# A nanobody against the B5 domain of phenylalanine–tRNA ligase

An arginine stands just past the end of a short helix that carries both glutamates and hydrophobic side chains. This patch belongs to our target, the B5 domain of the *Mesoplasma florum* phenylalanine–tRNA ligase beta subunit.

Target: NYDNVYSITLEKVQDILGIEITVEEIISLFRTLDIEISVKKSELTFTVDKNRTDLYGKNDLCEEIARLYGYDNIIE

Starting nanobody: QVQLVESGGGLVQAGGSLRLSCAASGSTISTYNIGWYRQAPGKQRDFLAVILDNGKTVYADSVKGRFTISRDNAKNTAYLQMNSLKVEDTAVYYCAAWPGGIRSPRYWGQGTQVTVSS

Modelled complex:
């Protein structure tokens, strides 16, 4: 029962997605998901149950962040 | 408008424990995210921990397993329990609060000094 672990820097997220987002905003986007997050300065590490097939790499994390960010803006 | 006041800092031996408090006034913080940060001289302010309005917690890698964030909504106060302290934990510690949702910290305390001696 080995979990998948992914890391990405805040700068990389901002560069890939073309948005200004903070570590706190990213943490908040994952508030309802059963995903463990840990932070080292500006690098976020996500620990994801290996049964979660929609998060396989850095690009998948950026896509998930972008999707959740769009939902929060719409709901707001 | 929320006012935050940290307390509980001081001098402690390495390996020791300390509990910081962040007392809030001006508004009920039960619907806010509460974060703890620290800043050593000459360094940038570091994220340590957050407790979201729904109770989810996130920790910085450097403190995970040693520090515990919690809150007591009846007392309008958040806490940071710090165990197994190291000299490297020496810093001014700040609490911050912001409304739930996608937002940055909005309100900050003035900080409390923690000094860990070897």
């Amino acid at each position: 029962n080995y979990d998948n672990v992914y890391s990405i820097t805040l700068e990389k997220v901002q560069d890939i997605l073309g948005i200004e987002i903070t570590v706190e905003e990213i943490i908040s986007l994952f508030r309802t998901l059963d995903i463990e997050i840990s932070v080292k300065k500006s690098e976020l590490t996500f620990t994801v149950d290996k049964n979660r097939t929609d998060l396989y790499g850095k690009n998948d994390l950026c896509e998930e962040i972008a999707r959740l960010y769009g939902y929060d803006n719409i709901i707001e | 408008q929320v006012q935050l006041v940290e307390s509980g800092g001081g001098l402690v031996q390495a390996g020791g424990s300390l509990r910081l408090s962040c007392a809030a006034s001006g508004s009920t913080i039960s619907t806010y995210n509460i974060g703890w940060y620290r800043q050593a001289p000459g360094k940038q302010r570091d994220f340590l921990a957050v407790i979201l309005d729904n109770g989810k917690t996130v920790y910085a890698d450097s403190v995970k397993g040693r520090f515990t964030i919690s809150r007591d909504n009846a007392k309008n106060t958040a806490y940071l329990q710090m165990n197994s302290l190291k000299v490297e934990d020496t810093a001014v510690y700040y609490c911050a609060a912001w409304p739930g949702g996608i937002r940055s910290p909005r309100y900050w305390g003035q900080g409390t000094q923690v000094t860990v001696s070897s």

Every structure and outcome here is computed, and none has been confirmed by experiment. Numbering runs sequentially along each chain, without an antibody scheme. All swaps are in the nanobody, and each variant is compared with the working design, the best so far.

## CDR2 and the helix face

Problem: In CDR2, L52 rests on target I27 and R31, while Y59 makes a backbone hydrogen bond with target V39. What does L52Y/Y59I do?

Solution: The calculation strongly disfavors it and finds no reliable binding arrangement. Tyrosine may fit poorly against the helix, though either swap could be responsible.

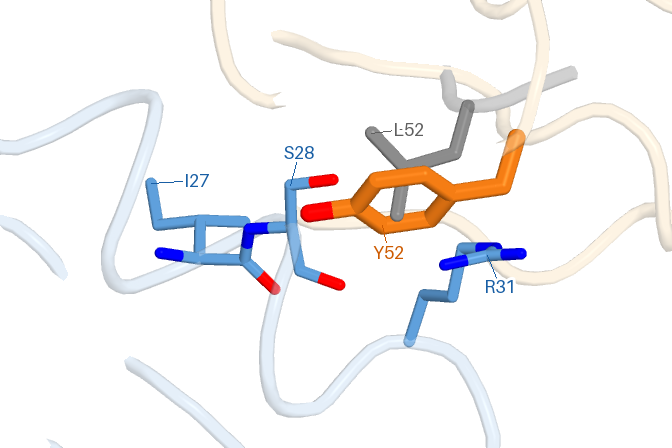
L52Y beside target I27, S28 and R31, with the old side chain gray, the new one orange and target residues blue. Only one of the repeated predictions is pictured each time, with dashes for its possible hydrogen bonds; the text follows the consensus of the predictions, so the two can differ.

Problem: V58 touches target I27 and I37, and I102 in CDR3 touches target E25, L29 and D72. How does V58L/I102T fare?

Solution: It is heavily disfavored, with no dependable placement. Plausibly leucine crowds one hydrophobic patch, or threonine covers too little of the other.

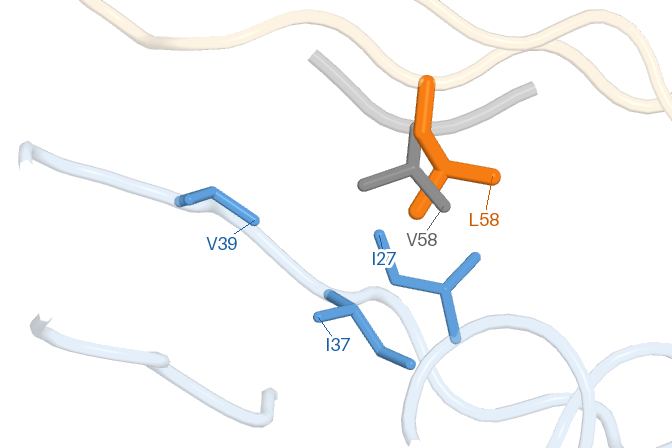
V58L with target I27, I37 and V39.

Problem: V50 and L52 both lie against target I27, with L52 also reaching target R31. What follows from V50E/L52P?

Solution: The calculation strongly disfavors the pair, and the complex becomes uncertain. A charge against isoleucine is probably costly, and proline may distort CDR2.

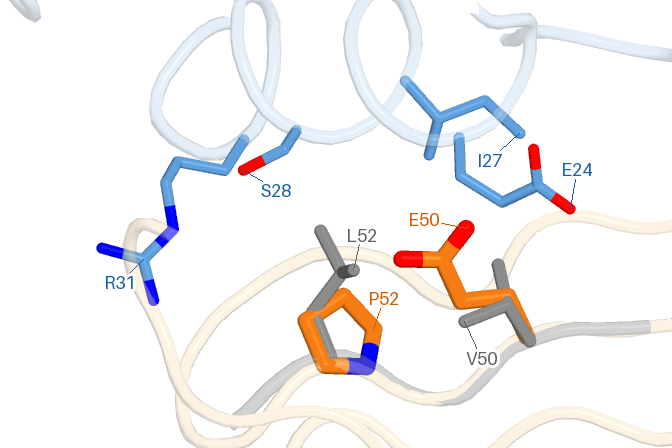
V50E/L52P overlaid on the earlier complex, with target E24, I27, S28 and R31.

## CDR3 and the glutamate pair

Problem: S104 grazes target T22, and P105 leans on target E24. What about S104A/P105K?

Solution: The calculation is essentially indifferent, so the working design stays. Neither new residue holds a steady contact, suggesting that this stretch contributes little.

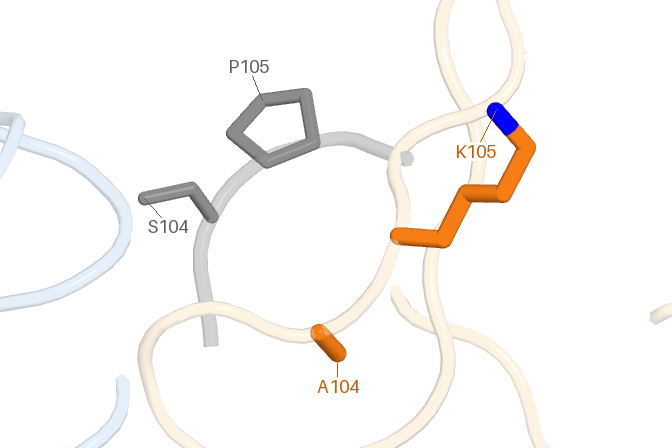
S104A/P105K, with the old binder overlaid on the new complex and no target residue near enough to draw.

Problem: G100 has no lasting contact, and R103 only brushes target E24, E25 and E76. How does G100N/R103G compare?

Solution: This variant is favored and becomes the working design. N100 makes no steady contact, and G103 merely skims target E24 and E25, so contacts do not explain the gain. Loop shape might.

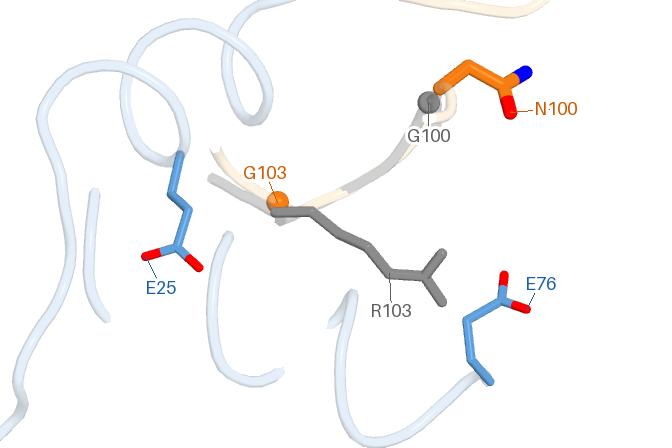
G100N/R103G with target E25 and E76.

Problem: W98 sits against target E24, while R106 has no steady partner. What happens with W98F/R106Y?

Solution: The calculation favors it, and both swaps are carried forward. F98 and Y106 each cover target E24 and E25, and Y106 hydrogen-bonds to target T22 and E24. The rings probably suit the glutamates' nonpolar stems, with tyrosine adding a polar partner.

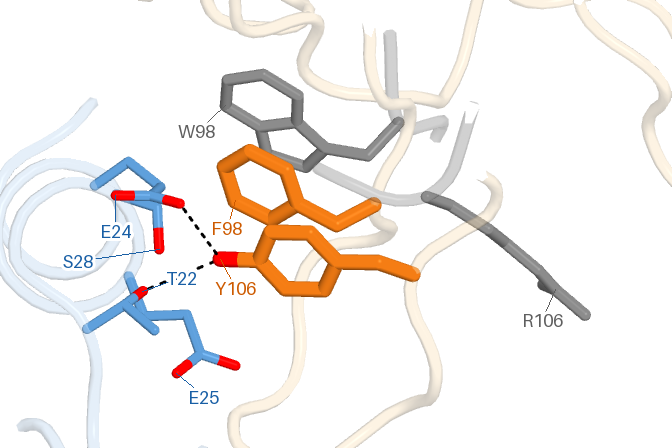
W98F/R106Y with target T22, E24, E25 and S28.

Problem: F98 now covers target E24 and E25, and G101 hardly reaches target D72. What is the effect of F98E/G101K?

Solution: It is strongly disfavored, leaving no trustworthy complex. The likelier cause is E98, which trades a ring for a negative charge beside the target's glutamates.

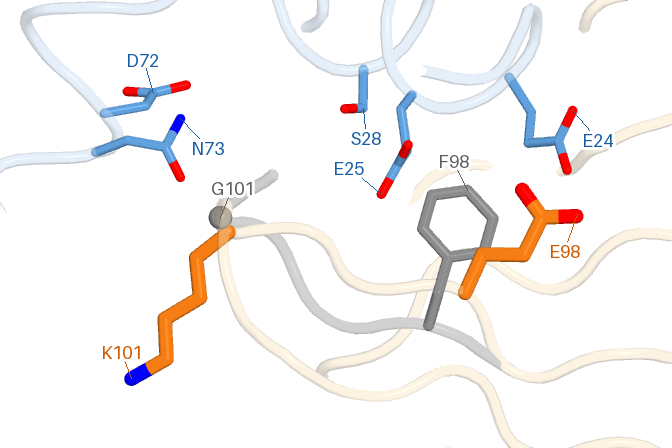
F98E/G101K overlaid on the earlier complex, with target E24, E25, S28, D72 and N73.

Problem: L52 spans target I27, S28 and R31, while S104 grazes target E25. How does L52V/S104F do?

Solution: By a wide margin, the calculation disfavors it, and no convincing arrangement emerges. Valine may be too short for the helix, or phenylalanine too bulky for the loop.

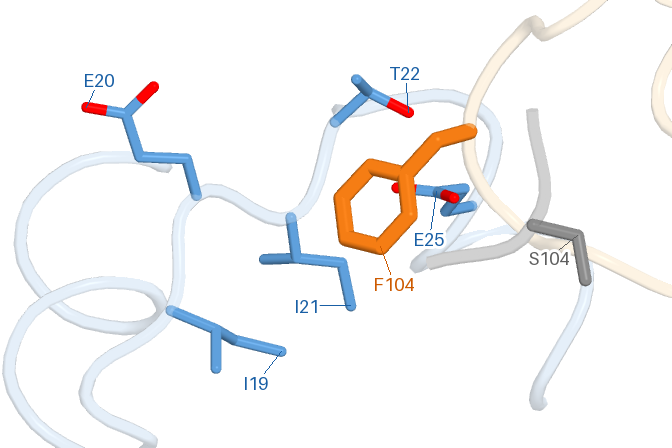
S104F overlaid on the earlier complex, with target I19, E20, I21, T22 and E25.

## The arginine and the CDR3 tip

Problem: N54 hydrogen-bonds to the backbone of target R31, and G101 lies at the fringe of target D72. What does N54T/G101K bring?

Solution: It is favored and takes over as the working design. T54 keeps the hydrogen bond and also presses against target R31, while K101 only brushes target N73. Threonine's combined hydroxyl and methyl may explain the gain, although the swaps are not separated. Lysine's acceptability here also points to F98E as the earlier trouble.

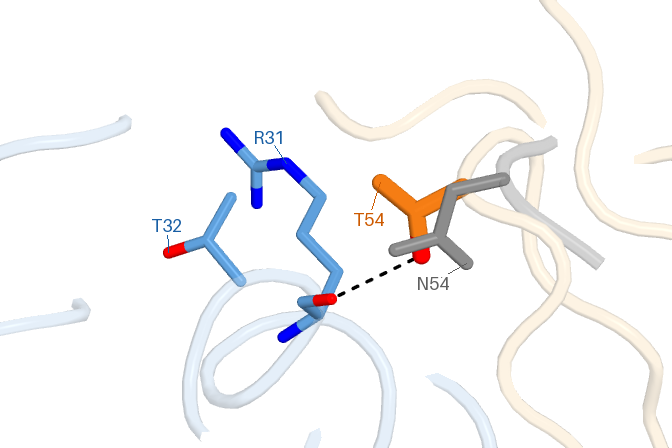
N54T with target R31 and T32.

Problem: V58 contacts target I27 and I37, and K101 skims target N73. Where does V58T/K101R land?

Solution: The calculation has no real preference, and the working design stands. T58 keeps target I27 but loses I37, and R101 stays peripheral. Threonine's valine-like shape probably makes it tolerable.

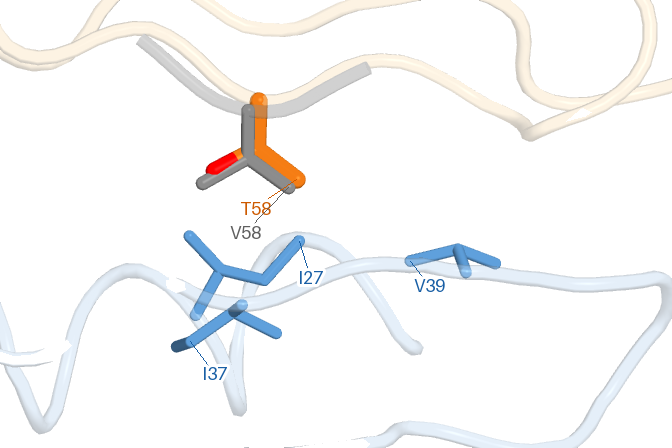
V58T with target I27, I37 and V39.

Problem: T54 holds target R31, and I102 nestles among target I21, E25, L29 and Y69. What comes of T54W/I102W?

Solution: It is sharply disfavored. W54 touches target R31 without the backbone hydrogen bond. W102 gains a hydrogen bond to target E25 but leaves L29, and binder G103 loses its backbone bond to that glutamate. The large rings seem to displace finer contacts.

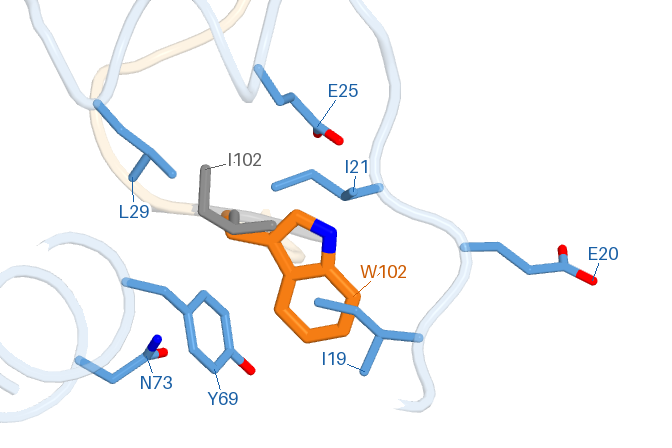
I102W with target I21, E25, L29 and Y69.

Problem: N33 in CDR1 grazes target S28, and I102 occupies that same hydrophobic patch. How does N33L/I102L fare?

Solution: The calculation strongly disfavors it. L33 makes only glancing contact, L102 loses target I21, and binder T54 loses its hydrogen bond to target R31. Isoleucine's branching may matter, though N33L could share the blame.

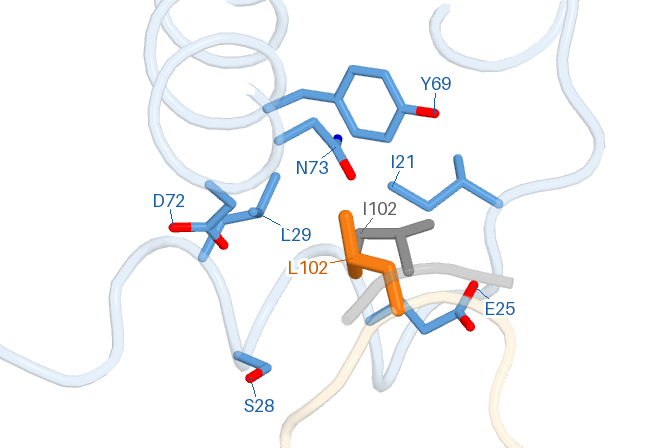
I102L with target I21, E25, L29 and Y69.

Problem: K56 lies along target R31 and hydrogen-bonds to the backbone of target L33 and I35, while Y59 now just skims target S38 and V39. What does K56R/Y59D change?

Solution: The calculation rates it about level, so it is not adopted. R56 keeps those bonds and adds the backbone of target F30, while D59 stays marginal. Losing the hydrogen bond from binder T54 and the salt bridge between binder K64 and target E36 may offset that addition.

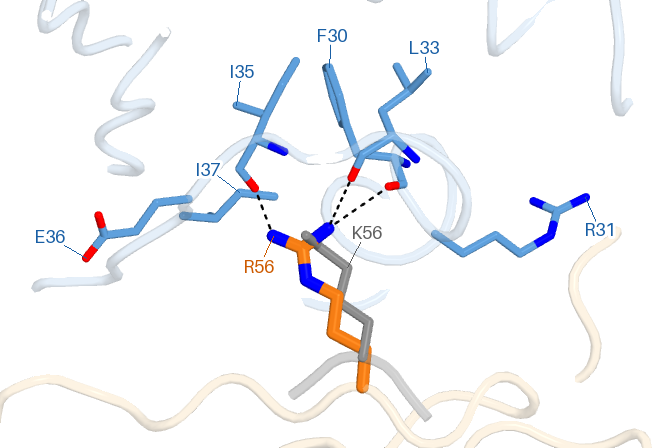
K56R with target F30, R31, L33 and I35.

## The helix and its aromatic neighbors

Problem: L52 rests across target I27, S28 and R31, and F98 across target E24 and E25. What results from L52A/F98W?

Solution: It is heavily disfavored. A52 scarcely reaches target R31, W98 loses target E25, and binder Y37, F47 and V50 stop packing against target E24. Alanine probably leaves a gap over the helix.

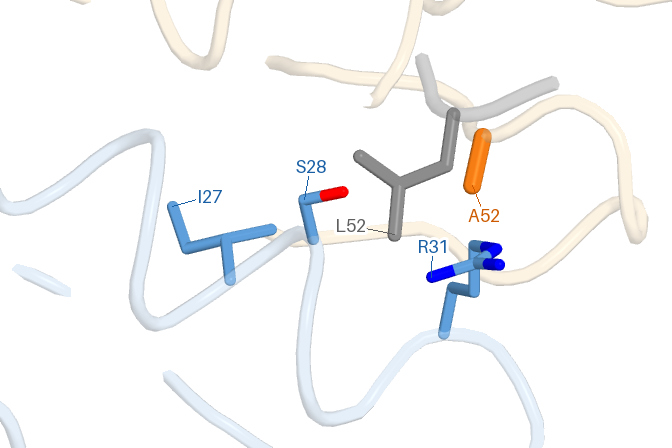
L52A with target I27, S28 and R31.

Problem: T54 both bonds to and leans on target R31, while Y106 engages target T22, E24 and E25. How does T54N/Y106R compare?

Solution: Restoring these starting residues is disfavored. N54 retains only the hydrogen bond, and R106 just grazes target T22. A positive charge near the glutamates apparently cannot replace a well-placed ring, though both reversions may contribute.

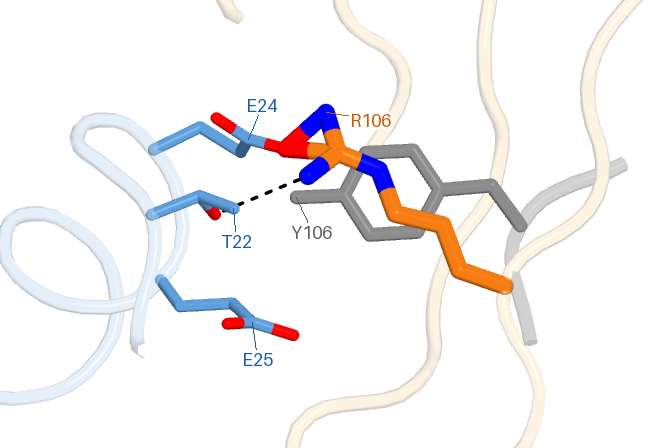
Y106R with target T22, E24 and E25.

Problem: With L52 on target I27, S28 and R31, and F98 on target E24 and E25, what does L52Q/F98M do?

Solution: The calculation disfavors it by a large margin. Q52 hydrogen-bonds to the backbone of target I27 but packs only against R31. M98 loses target E25, and binder Y106 loses its bond to target E24. A new polar contact seems a poor trade for close packing.

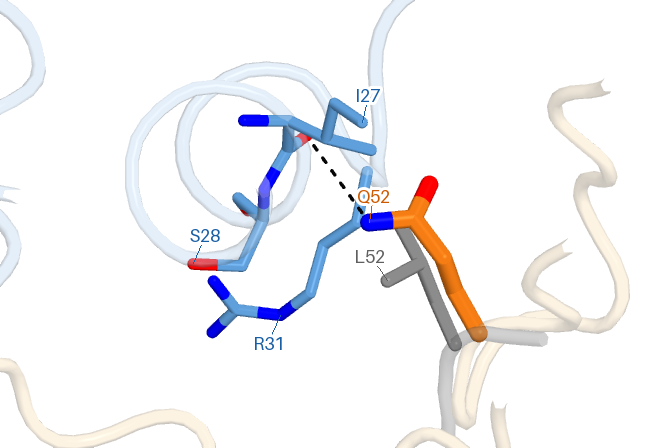
L52Q with target I27, S28 and R31.

Problem: L52 has those same partners, and K101 brushes target N73. What about L52F/K101T?

Solution: This variant is disfavored. F52 keeps leucine's partners and T101 has no steady contact, but binder V50 comes away from target E24 and I27. The ring may wedge its neighbor off the helix.

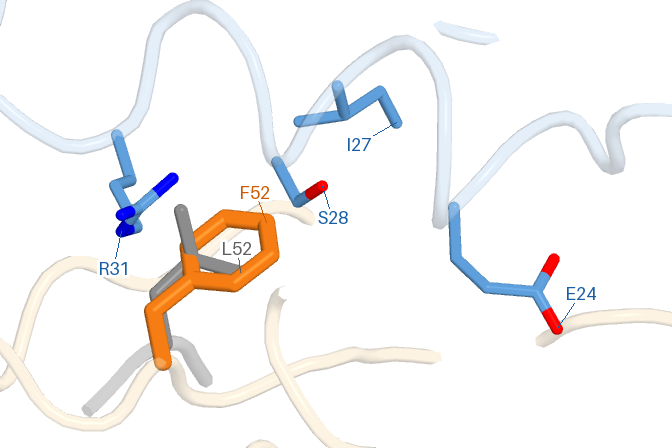
L52F with target E24, I27, S28 and R31.

## The whole interface

The best design carries N54T/W98F/G100N/G101K/R103G/R106Y. The calculation strongly favors it over the start and predicts its interface with confidence.

Final nanobody: QVQLVESGGGLVQAGGSLRLSCAASGSTISTYNIGWYRQAPGKQRDFLAVILDTGKTVYADSVKGRFTISRDNAKNTAYLQMNSLKVEDTAVYYCAAFPNKIGSPYYWGQGTQVTVSS

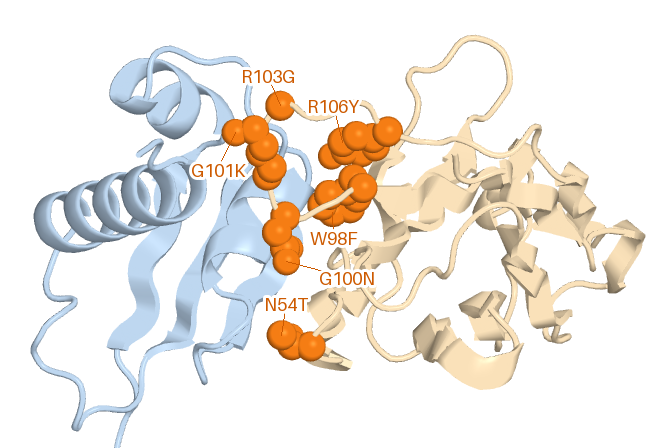
The final complex, with the target pale blue, the binder pale orange and side chains that differ from the start as orange spheres.

What does this target want? Because swaps come in pairs, preferences at single positions remain inferences. The predictions favor a hydrophobic cover over target I27, made from binder F47, V50, L52 and V58. Leucine looks best at 52, since every variant replacing it is disfavored. Binder I102 suits the patch around target I21, L29 and Y69.

At target E24 and E25, the predictions favor aromatic binder residues, F98 and Y106, alongside Y37 and the backbone of G103. Around target R31, they favor a small hydrogen-bonding residue such as T54, with lysine or arginine at binder position 56 reaching the target backbone. Binder D61 and K64, never varied, hold the edge at target V39 and E36.

Binder positions 59, 101 and 105 appear more forgiving. The predictions argue against acids at binder positions 50 and 98, tryptophan at 54 or 102, and gaining a hydrogen bond at the expense of snug packing.